# Side-chain replacements in an antibody Fv against a PemK-like protein

The site on this bacterial PemK-like protein posed a problem of mixed chemistry. Its strands and loops combined lysines with tyrosines and aliphatic residues, so a binder had to accommodate charge, nonpolar surface and backbone hydrogen bonding together. All structures and binding effects described here are model predictions, not experimental findings.

Target sequence: MVGEIYLAQIYFTDLSEYKIRPVLIVKELGDDCMCLQLTSQLNYDGILITNNDLFDGYLKKDSMILMPKNFTLHKSILKKYLARIKLDLIERIMNQLCKALGCV

Starting Fv: VH: QVQLQESGPGLVKPSETLSLTCTVSGGSLDDYLWSWIRQPPGKGLEWIGYIHVDGSTYYNPSLKSRVTISVDTAKNQFSLNLNSVTAADTAVYYCARNGDPDEDDYFPLLSLDVWGQGTPVTVSS VL: DIVMTQSPLSLPVTPGEPASMSCRSSQSLLLSKGKNLLDWYLQKPGQSPQLLIYLASKRFSGVSDRFSGSGSGTNFTLKISRVEAEDVGVYYCMQDLQSPLTFGPGTKVDIK

The two are predicted to dock like this:
């Protein structure tokens, strides 16, 4: 699961509605996952990914992996597999996430 | 109008490699995913995998160890190689376009909206 | 893998009458409200398959309005309001929620 991108049902704080959003899995936590959100809005701070960064699968649009905001989501809300990123990009993402969170 | 045509040998010996090519006319390979599907005689359909012109692929796990799909943009073609064939690989092979008939920001629908006519392949000594 | 099943496997029909067939998936195909990742295809005798319905209920371009798809989650139905001789063939459902894409075994529609 780590390095895989899924469409997930993301609920807003009022729990009345959800949006379908692509998320990258960065850590498994039993039945839960720690995830980063993707956006096709390339003007945000984050890591740009393109299909050249994928090991398997396909993204319709170039995307930004948003940081440091992250989510812990139950695996059941991961609805559709989209892609898996290459190992070197996983390492870059983890390094940048650690830096953004103030890790050494 | 986009048209797809499969080509390749109709007879392949066991243990050899099945090689097929799909020629796309009336449109570009850009902007779509392209699939291979097979149908054994008198049986249902089995999806093999897809490719994008940028080289992105996904293969059915049941076949992944033996399958390679490739693209030749200069010839407007994509191809299937299936290694180490047996009689179980006897089927009609189709190429098809994943046409994405509904718009979304991140994923194409993988609906198969344009199909080739199919090419029968028999694996026999 | 998501397992798709269809019933009946054989469906004899009379021209001019309605027909109905079902498709069931081993897990929900609902991505979002009103969006089920389920296609219907028709393979006429001697031809390649053709797309009829996508997203469970949306007719593909050029498909007769005699065809309608419905259902949600794990149960889906294809209906033909008035069968014509040209509707003979095998109807397959396919799921697009998980890879690999998987088809049902088909419903063979024949004239009685």
């Amino acid at each position: 699961m780590v390095g895989e991108i899924y469409l997930a049902q993301i609920y807003f704080t009022d729990l009345s509605e959800y949006k379908i959003r692509p998320v990258l899995i960065v850590k498994e936590l039993g039945d839960d996952c720690m995830c980063l959100q993707l956006t096709s809005q390339l003007n945000y701070d984050g890591i740009l990914i393109t299909n050249n960064d994928l090991f398997d699968g396909y993204l319709k649009k170039d995307s930004m992996i948003l940081m440091p905001k992250n989510f812990t989501l139950h695996k059941s809300i991961l609805k559709k597999y989209l892609a898996r990123i290459k190992l070197d990009l996983i390492e870059r993402i983890m390094n940048q996430l650690c830096k953004a969170l103030g890790c050494v | 109008q986009v048209q797809l045509q499969e080509s390749g040998p109709g007879l392949v010996k066991p243990s050899e490699t099945l090689s097929l090519t799909c020629t796309v006319s009336g449109g570009s390979l850009d902007d779509y995913l392209w699939s291979w599907i097979r149908q054994p005689p008198g049986k249902g359909l089995e999806w093999i995998g897809y490719i994008h012109v940028d080289g992105s692929t996904y293969y059915n796990p049941s076949l992944k160890s033996r399958v390679t799909i490739s693209v030749d943009t200069a010839k407007n073609q994509f191809s299937l190689n299936l290694n180490s064939v047996t009689a179980a690989d006897t089927a009609v092979y189709y190429c098809a376009r994943n046409g994405d008939p509904d718009e979304d920001d991140y994923f194409p629908l993988l609906s198969l909206d344009v199909w080739g006519q199919g090419t029968p392949v028999t694996v026999s000594s | 893998d998501i397992v798709m099943t269809q019933s009946p496997l054989s469906l004899p029909v009379t021209p001019g009458e309605p027909a109905s067939m079902s498709c069931r998936s081993s897990q929900s195909l609902l991505l979002s409200k009103g969006k089920n990742l389920l296609d219907w295809y028709l393979q006429k005798p001697g031809q390649s398959p053709q797309l009829l319905i996508y997203l469970a209920s949306k007719r593909f371009s050029g498909v007769s309005d005699r065809f309608s798809g419905s259902g949600s989650g794990t149960n889906f139905t294809l209906k033909i309001s008035r069968v014509e001789a040209e509707d003979v063939g095998v109807y397959y459902c396919m799921q697009d929620l998980q890879s690999p894409l998987t088809f049902g075994p088909g419903t063979k529609v024949d004239i009685k």

Numbering is sequential along each chain. Each step modified the incumbent, the best design so far, and was compared with it.

## Heavy p.Leu33Phe + p.Glu103Asp

Heavy p.Leu33Phe + p.Glu103Asp was computed to be strongly negative for binding. Heavy Leu33 had packed against target Tyr58, while heavy Glu103 had grazed target Lys60. The variant could not be placed reliably, so crowding by the new ring remained conjecture.

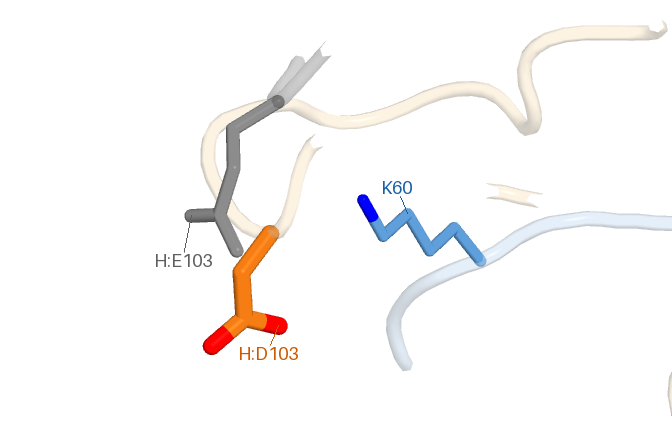
Heavy p.Glu103Asp near target Lys60, with the old side chain gray, the new one orange and target residues blue. These views use one predicted model apiece and draw its polar contacts as dashes; a bond that most other predictions lack is treated as absent in the text.

## Heavy p.Thr57Val + p.Tyr58Trp

With heavy p.Thr57Val + p.Tyr58Trp, the binder was expected to bind less tightly. Heavy Thr57 had hydrogen-bonded to target Gly57, backbone to backbone, and heavy Tyr58 had rested on target Asp56 and Tyr81. Tryptophan may have been too large, but no dependable pose emerged.

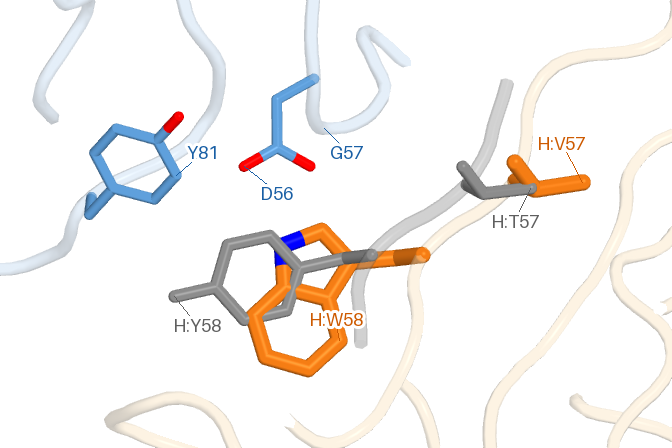
Heavy p.Thr57Val + p.Tyr58Trp with target Asp56, Gly57 and Tyr81.

## Heavy p.Tyr50His + p.Tyr106Asn

Swapped into the incumbent, heavy p.Tyr50His + p.Tyr106Asn severely impaired predicted binding. Heavy Tyr50 had packed on target Tyr58; heavy Tyr106 had covered target Pro22 and Ser40 and hydrogen-bonded to the Ser40 and Lys60 backbones. Smaller polar residues plausibly sacrificed packing, although the pose was uncertain.

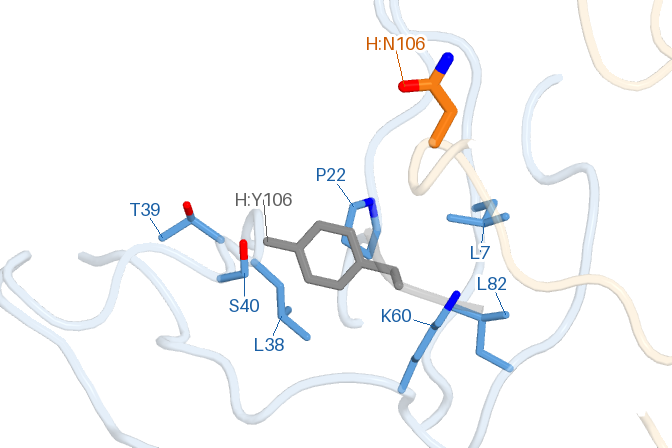
Heavy p.Tyr106Asn, overlaid on the earlier pose, with target Pro22, Ser40 and Lys60.

## Heavy p.Leu33Tyr + p.Ser56Lys

Modelled engagement was greatly reduced by heavy p.Leu33Tyr + p.Ser56Lys. The pair put a ring where leucine had met target Tyr58, and a long cation where serine had brushed target Asn51, Gly57 and Tyr58. Without a trustworthy pose, neither could be singled out.

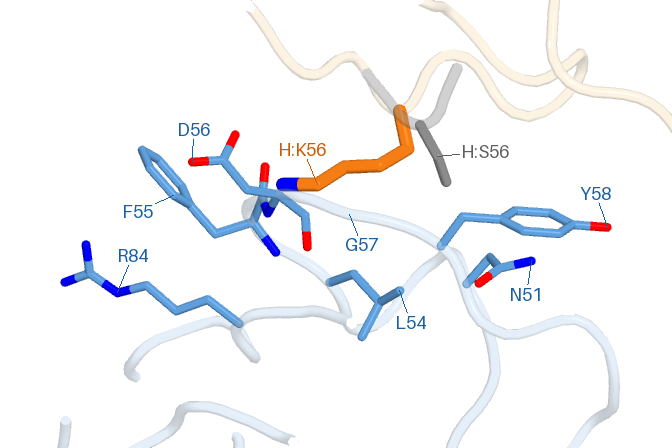
Heavy p.Ser56Lys, overlaid on the earlier pose, with target Asn51, Gly57 and Tyr58.

## Heavy p.Tyr58Lys + p.Tyr106Trp

Heavy p.Tyr58Lys + p.Tyr106Trp rendered the binder less sticky in the prediction. It removed the ring lying against target Asp56 and Tyr81 and enlarged the one against target Pro22 and Ser40. Either could have disturbed the fit, which was left unresolved.

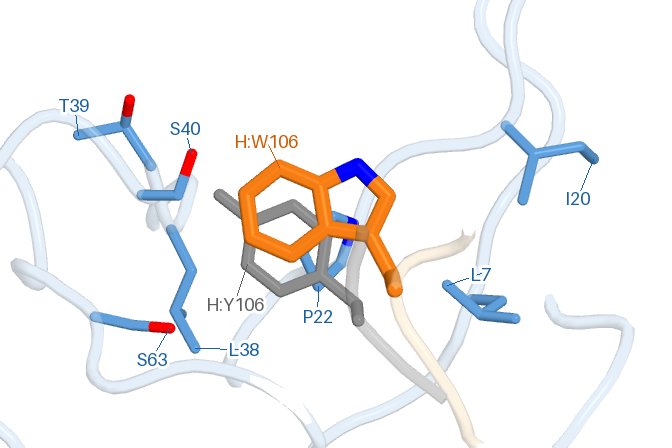
Heavy p.Tyr106Trp with target Leu7, Pro22 and Ser40.

## Heavy p.Leu33Trp + p.Asp105Tyr

The heavy p.Leu33Trp + p.Asp105Tyr variant lost much predicted affinity and lacked a credible pose. Heavy Asp105 had only skirted target Lys60 and Lys61, though its charge may have complemented them. The recurring losses with aromatics at heavy 33 suggested limited room beside target Tyr58, but none was tested alone.

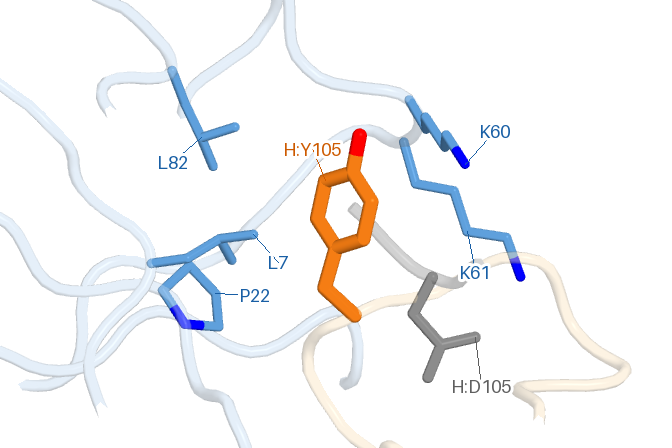
Heavy p.Asp105Tyr with target Lys60 and Lys61.

## Heavy p.Ser56Asp + p.Asp104Asn

For heavy p.Ser56Asp + p.Asp104Asn, the computed outcome was strongly negative. Charge was added near target Asn51 and removed from heavy 104, which had made a backbone hydrogen bond with target Lys60. No reliable complex was available to explain the loss.

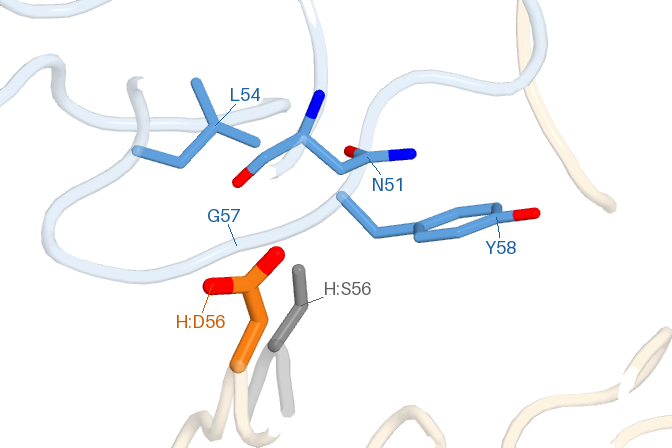
Heavy p.Ser56Asp with target Asn51, Gly57 and Tyr58.

## Heavy p.Asp54Pro + p.Phe107Val and light p.Leu31Arg

With heavy p.Asp54Pro + p.Phe107Val and light p.Leu31Arg, much looser binding was expected. Heavy Asp54 had hydrogen-bonded to target Asn51, heavy Phe107 had covered target Leu7, Lys80 and Leu82, and light Leu31 had contacted target Leu7, Ile20 and Lys79. The pose became indeterminate, perhaps because nonpolar packing shrank and arginine approached lysines. The starting design remained the incumbent.

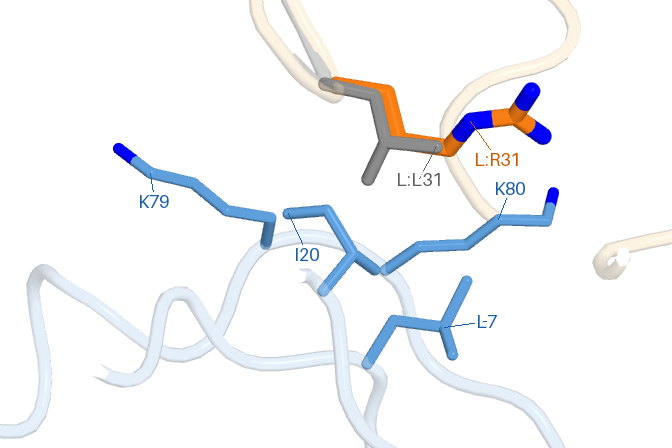
Light p.Leu31Arg, overlaid on the earlier pose, with target Leu7, Ile20, Lys79 and Lys80.

## Light p.Ser32Glu + p.Asp96Glu + p.Leu97Ile

Introducing light p.Ser32Glu + p.Asp96Glu + p.Leu97Ile boosted predicted binding. Light Glu32 reached target Tyr18 while retaining serine's contact with target Ile20. Light Ile97 packed on target Lys79 and Lys80, which leucine had scarcely reached. Light Glu96 kept a backbone hydrogen bond with target Lys80 but lost the salt bridge. Broader packing probably compensated, and all three were carried forward.

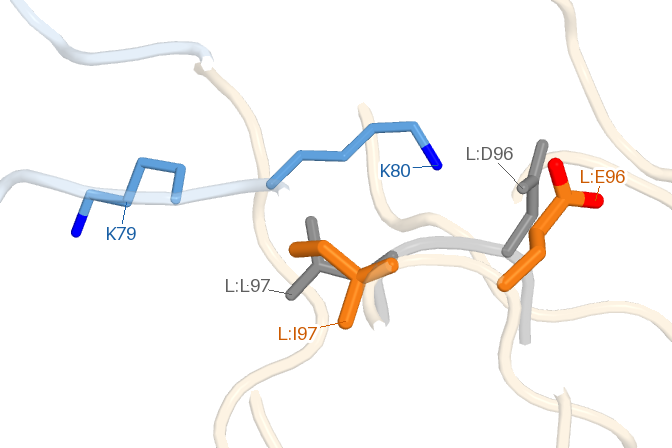
Light p.Asp96Glu + p.Leu97Ile with target Lys79 and Lys80.

## Heavy p.Thr57His

Heavy p.Thr57His improved modelled engagement and was retained. The backbone hydrogen bond to target Gly57 persisted, while heavy Ser56 now packed on target Asn51 and light Ser99 on target Tyr81. Histidine gained no contact itself, so its benefit may have been indirect.

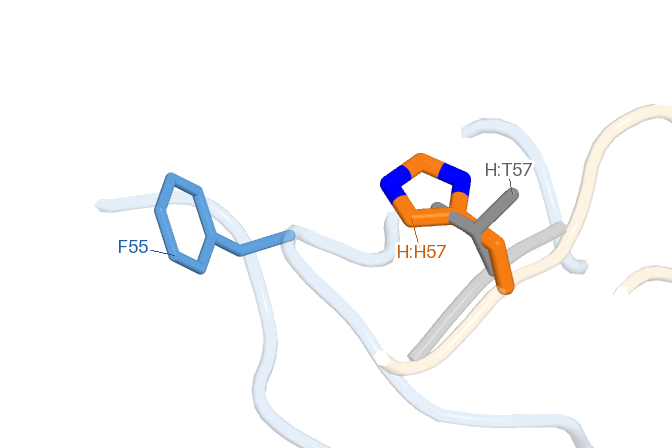
Heavy p.Thr57His with target Phe55.

## Heavy p.Asp104Ser + p.Phe107Tyr

Heavy p.Asp104Ser + p.Phe107Tyr made the binder stickier in the model, and both were kept. Heavy Ser104 made a backbone hydrogen bond with target Lys60, which aspartate by then only grazed, while heavy Tyr106 lost its bond there. The ring at heavy 107 stayed on target Lys80 but exchanged target Tyr58 and Leu82 for Leu7. Heavy Tyr50 gained packing on target Gly57. The loop apparently found a better seat.

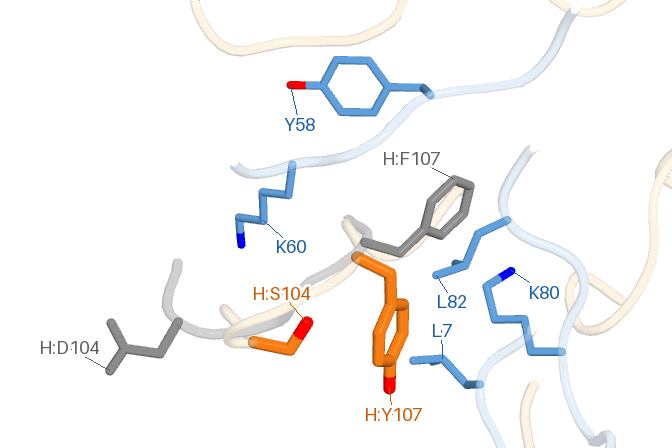
Heavy p.Asp104Ser + p.Phe107Tyr with target Leu7, Lys60 and Lys80.

## Heavy p.Tyr58Phe

The heavy p.Tyr58Phe variant kept roughly the same predicted affinity, and the incumbent stood. Phenylalanine packed on target Asp56 and Tyr81 as tyrosine had, implying that the hydroxyl contributed little.

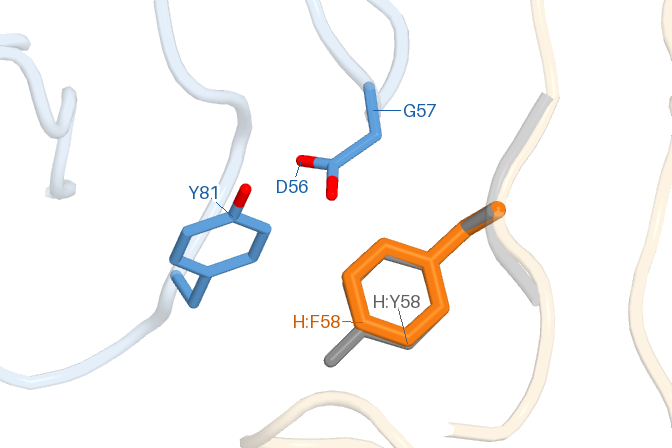
Heavy p.Tyr58Phe with target Asp56, Gly57 and Tyr81.

## Light p.Ile97Trp + p.Gln98Arg

Light p.Ile97Trp + p.Gln98Arg was computed to be sharply negative for binding. Tryptophan still packed on target Lys79 and Lys80, but the backbone hydrogen bond switched from target Tyr81 to Lys80. Arginine traded glutamine's bonds to the target Lys79 and Tyr81 backbones for one to target Tyr6 and packing on Tyr81. Light Leu31 and Glu32 lost contacts with target Gln9 and Tyr18, respectively, suggesting that bulk displaced the light chain.

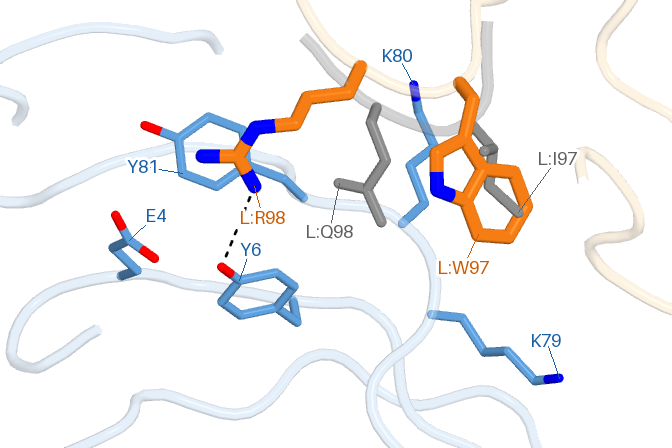
Light p.Ile97Trp + p.Gln98Arg with target Tyr6, Lys79, Lys80 and Tyr81.

## Heavy p.Ser111Asn and light p.Gln98Leu

With heavy p.Ser111Asn and light p.Gln98Leu, tighter binding was expected, and both joined the incumbent. Leucine gave up glutamine's hydrogen bonds to pack on target Tyr81, a plausible hydrophobic gain. Heavy 111 had no stable target contact before or after. Heavy Tyr106 gained packing on target Leu7, and target Lys60 exchanged its salt bridge with heavy Asp100 for a backbone hydrogen bond with heavy Pro101.

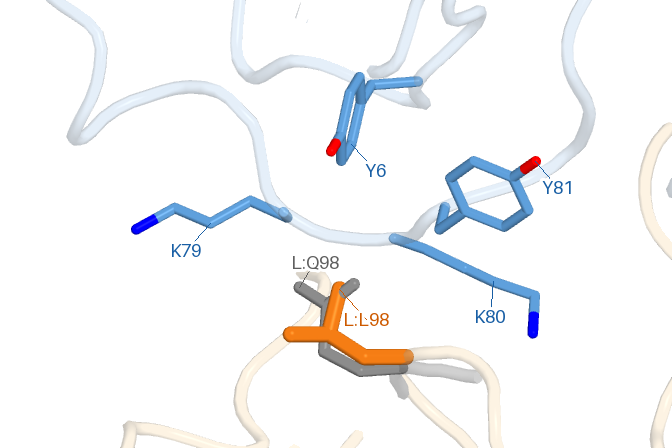
Light p.Gln98Leu with target Lys79, Lys80 and Tyr81.

## Light p.Glu32Phe + p.Ile97Glu

Placed in the incumbent, light p.Glu32Phe + p.Ile97Glu impaired predicted binding and was discarded. Phenylalanine kept target Ile20 but lost Tyr18. Glutamate preserved the backbone bond to target Tyr81, yet neither packed on target Lys79 and Lys80 nor formed a salt bridge. Those lysines seemingly offered their hydrocarbon stems to this position.

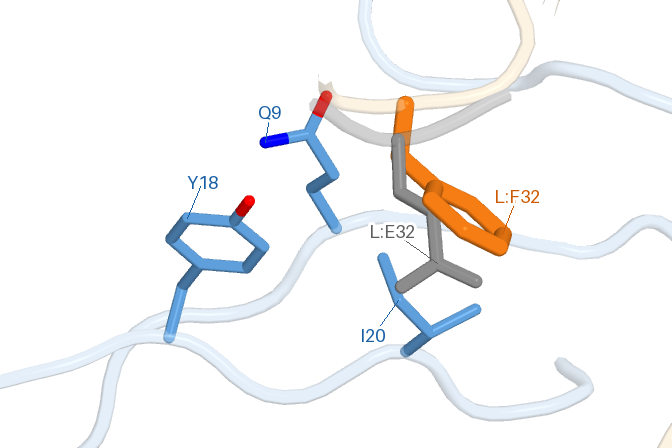
Light p.Glu32Phe with target Gln9, Tyr18 and Ile20.

## The resulting design

The best design combined heavy p.Thr57His + p.Asp104Ser + p.Phe107Tyr + p.Ser111Asn with light p.Ser32Glu + p.Asp96Glu + p.Leu97Ile + p.Gln98Leu. It was predicted to bind far better than the start, through a confidently modelled interface.

Final Fv: VH: QVQLQESGPGLVKPSETLSLTCTVSGGSLDDYLWSWIRQPPGKGLEWIGYIHVDGSHYYNPSLKSRVTISVDTAKNQFSLNLNSVTAADTAVYYCARNGDPDESDYYPLLNLDVWGQGTPVTVSS VL: DIVMTQSPLSLPVTPGEPASMSCRSSQSLLLEKGKNLLDWYLQKPGQSPQLLIYLASKRFSGVSDRFSGSGSGTNFTLKISRVEAEDVGVYYCMQEILSPLTFGPGTKVDIK

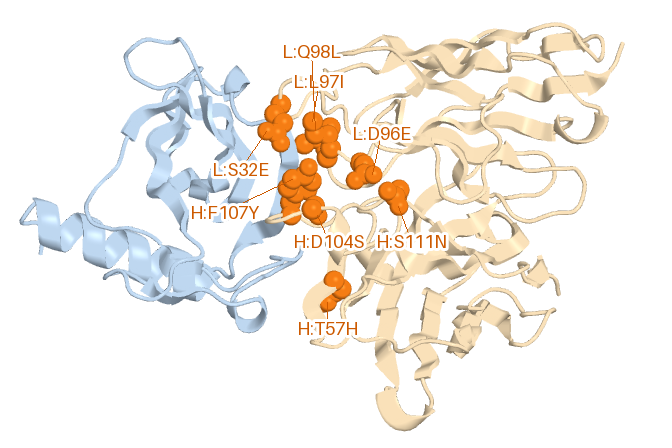
The final complex, with the target pale blue, the binder pale orange and replaced side chains as orange spheres.

## What the target asked of a binder

The predictions favored fitted packing supported by backbone hydrogen bonds. Target Tyr58 was served by heavy Leu33, Tyr50, His52 and Pro108, and target Asp56 and Tyr81 by tyrosine or phenylalanine at heavy 58. The target's Leu7, Ile20, Lys79, Lys80 and Tyr81 surface suited aromatics at heavy 106 and 107 and aliphatics at light 31, 97 and 98. Heavy His57, small polar residues at heavy 56 and 104, and glutamates at light 32 and 96 completed the preferred set. Salt bridges to the target's lysines appeared dispensable.

Subject to the caveat that these replacements came in combinations, the predictions disfavored aromatics at heavy 33, charge at heavy 56, tryptophan or lysine at heavy 58, shrinking the rings at heavy 50, 106 or 107, tryptophan or glutamate at light 97, and arginine at light 31 or 98.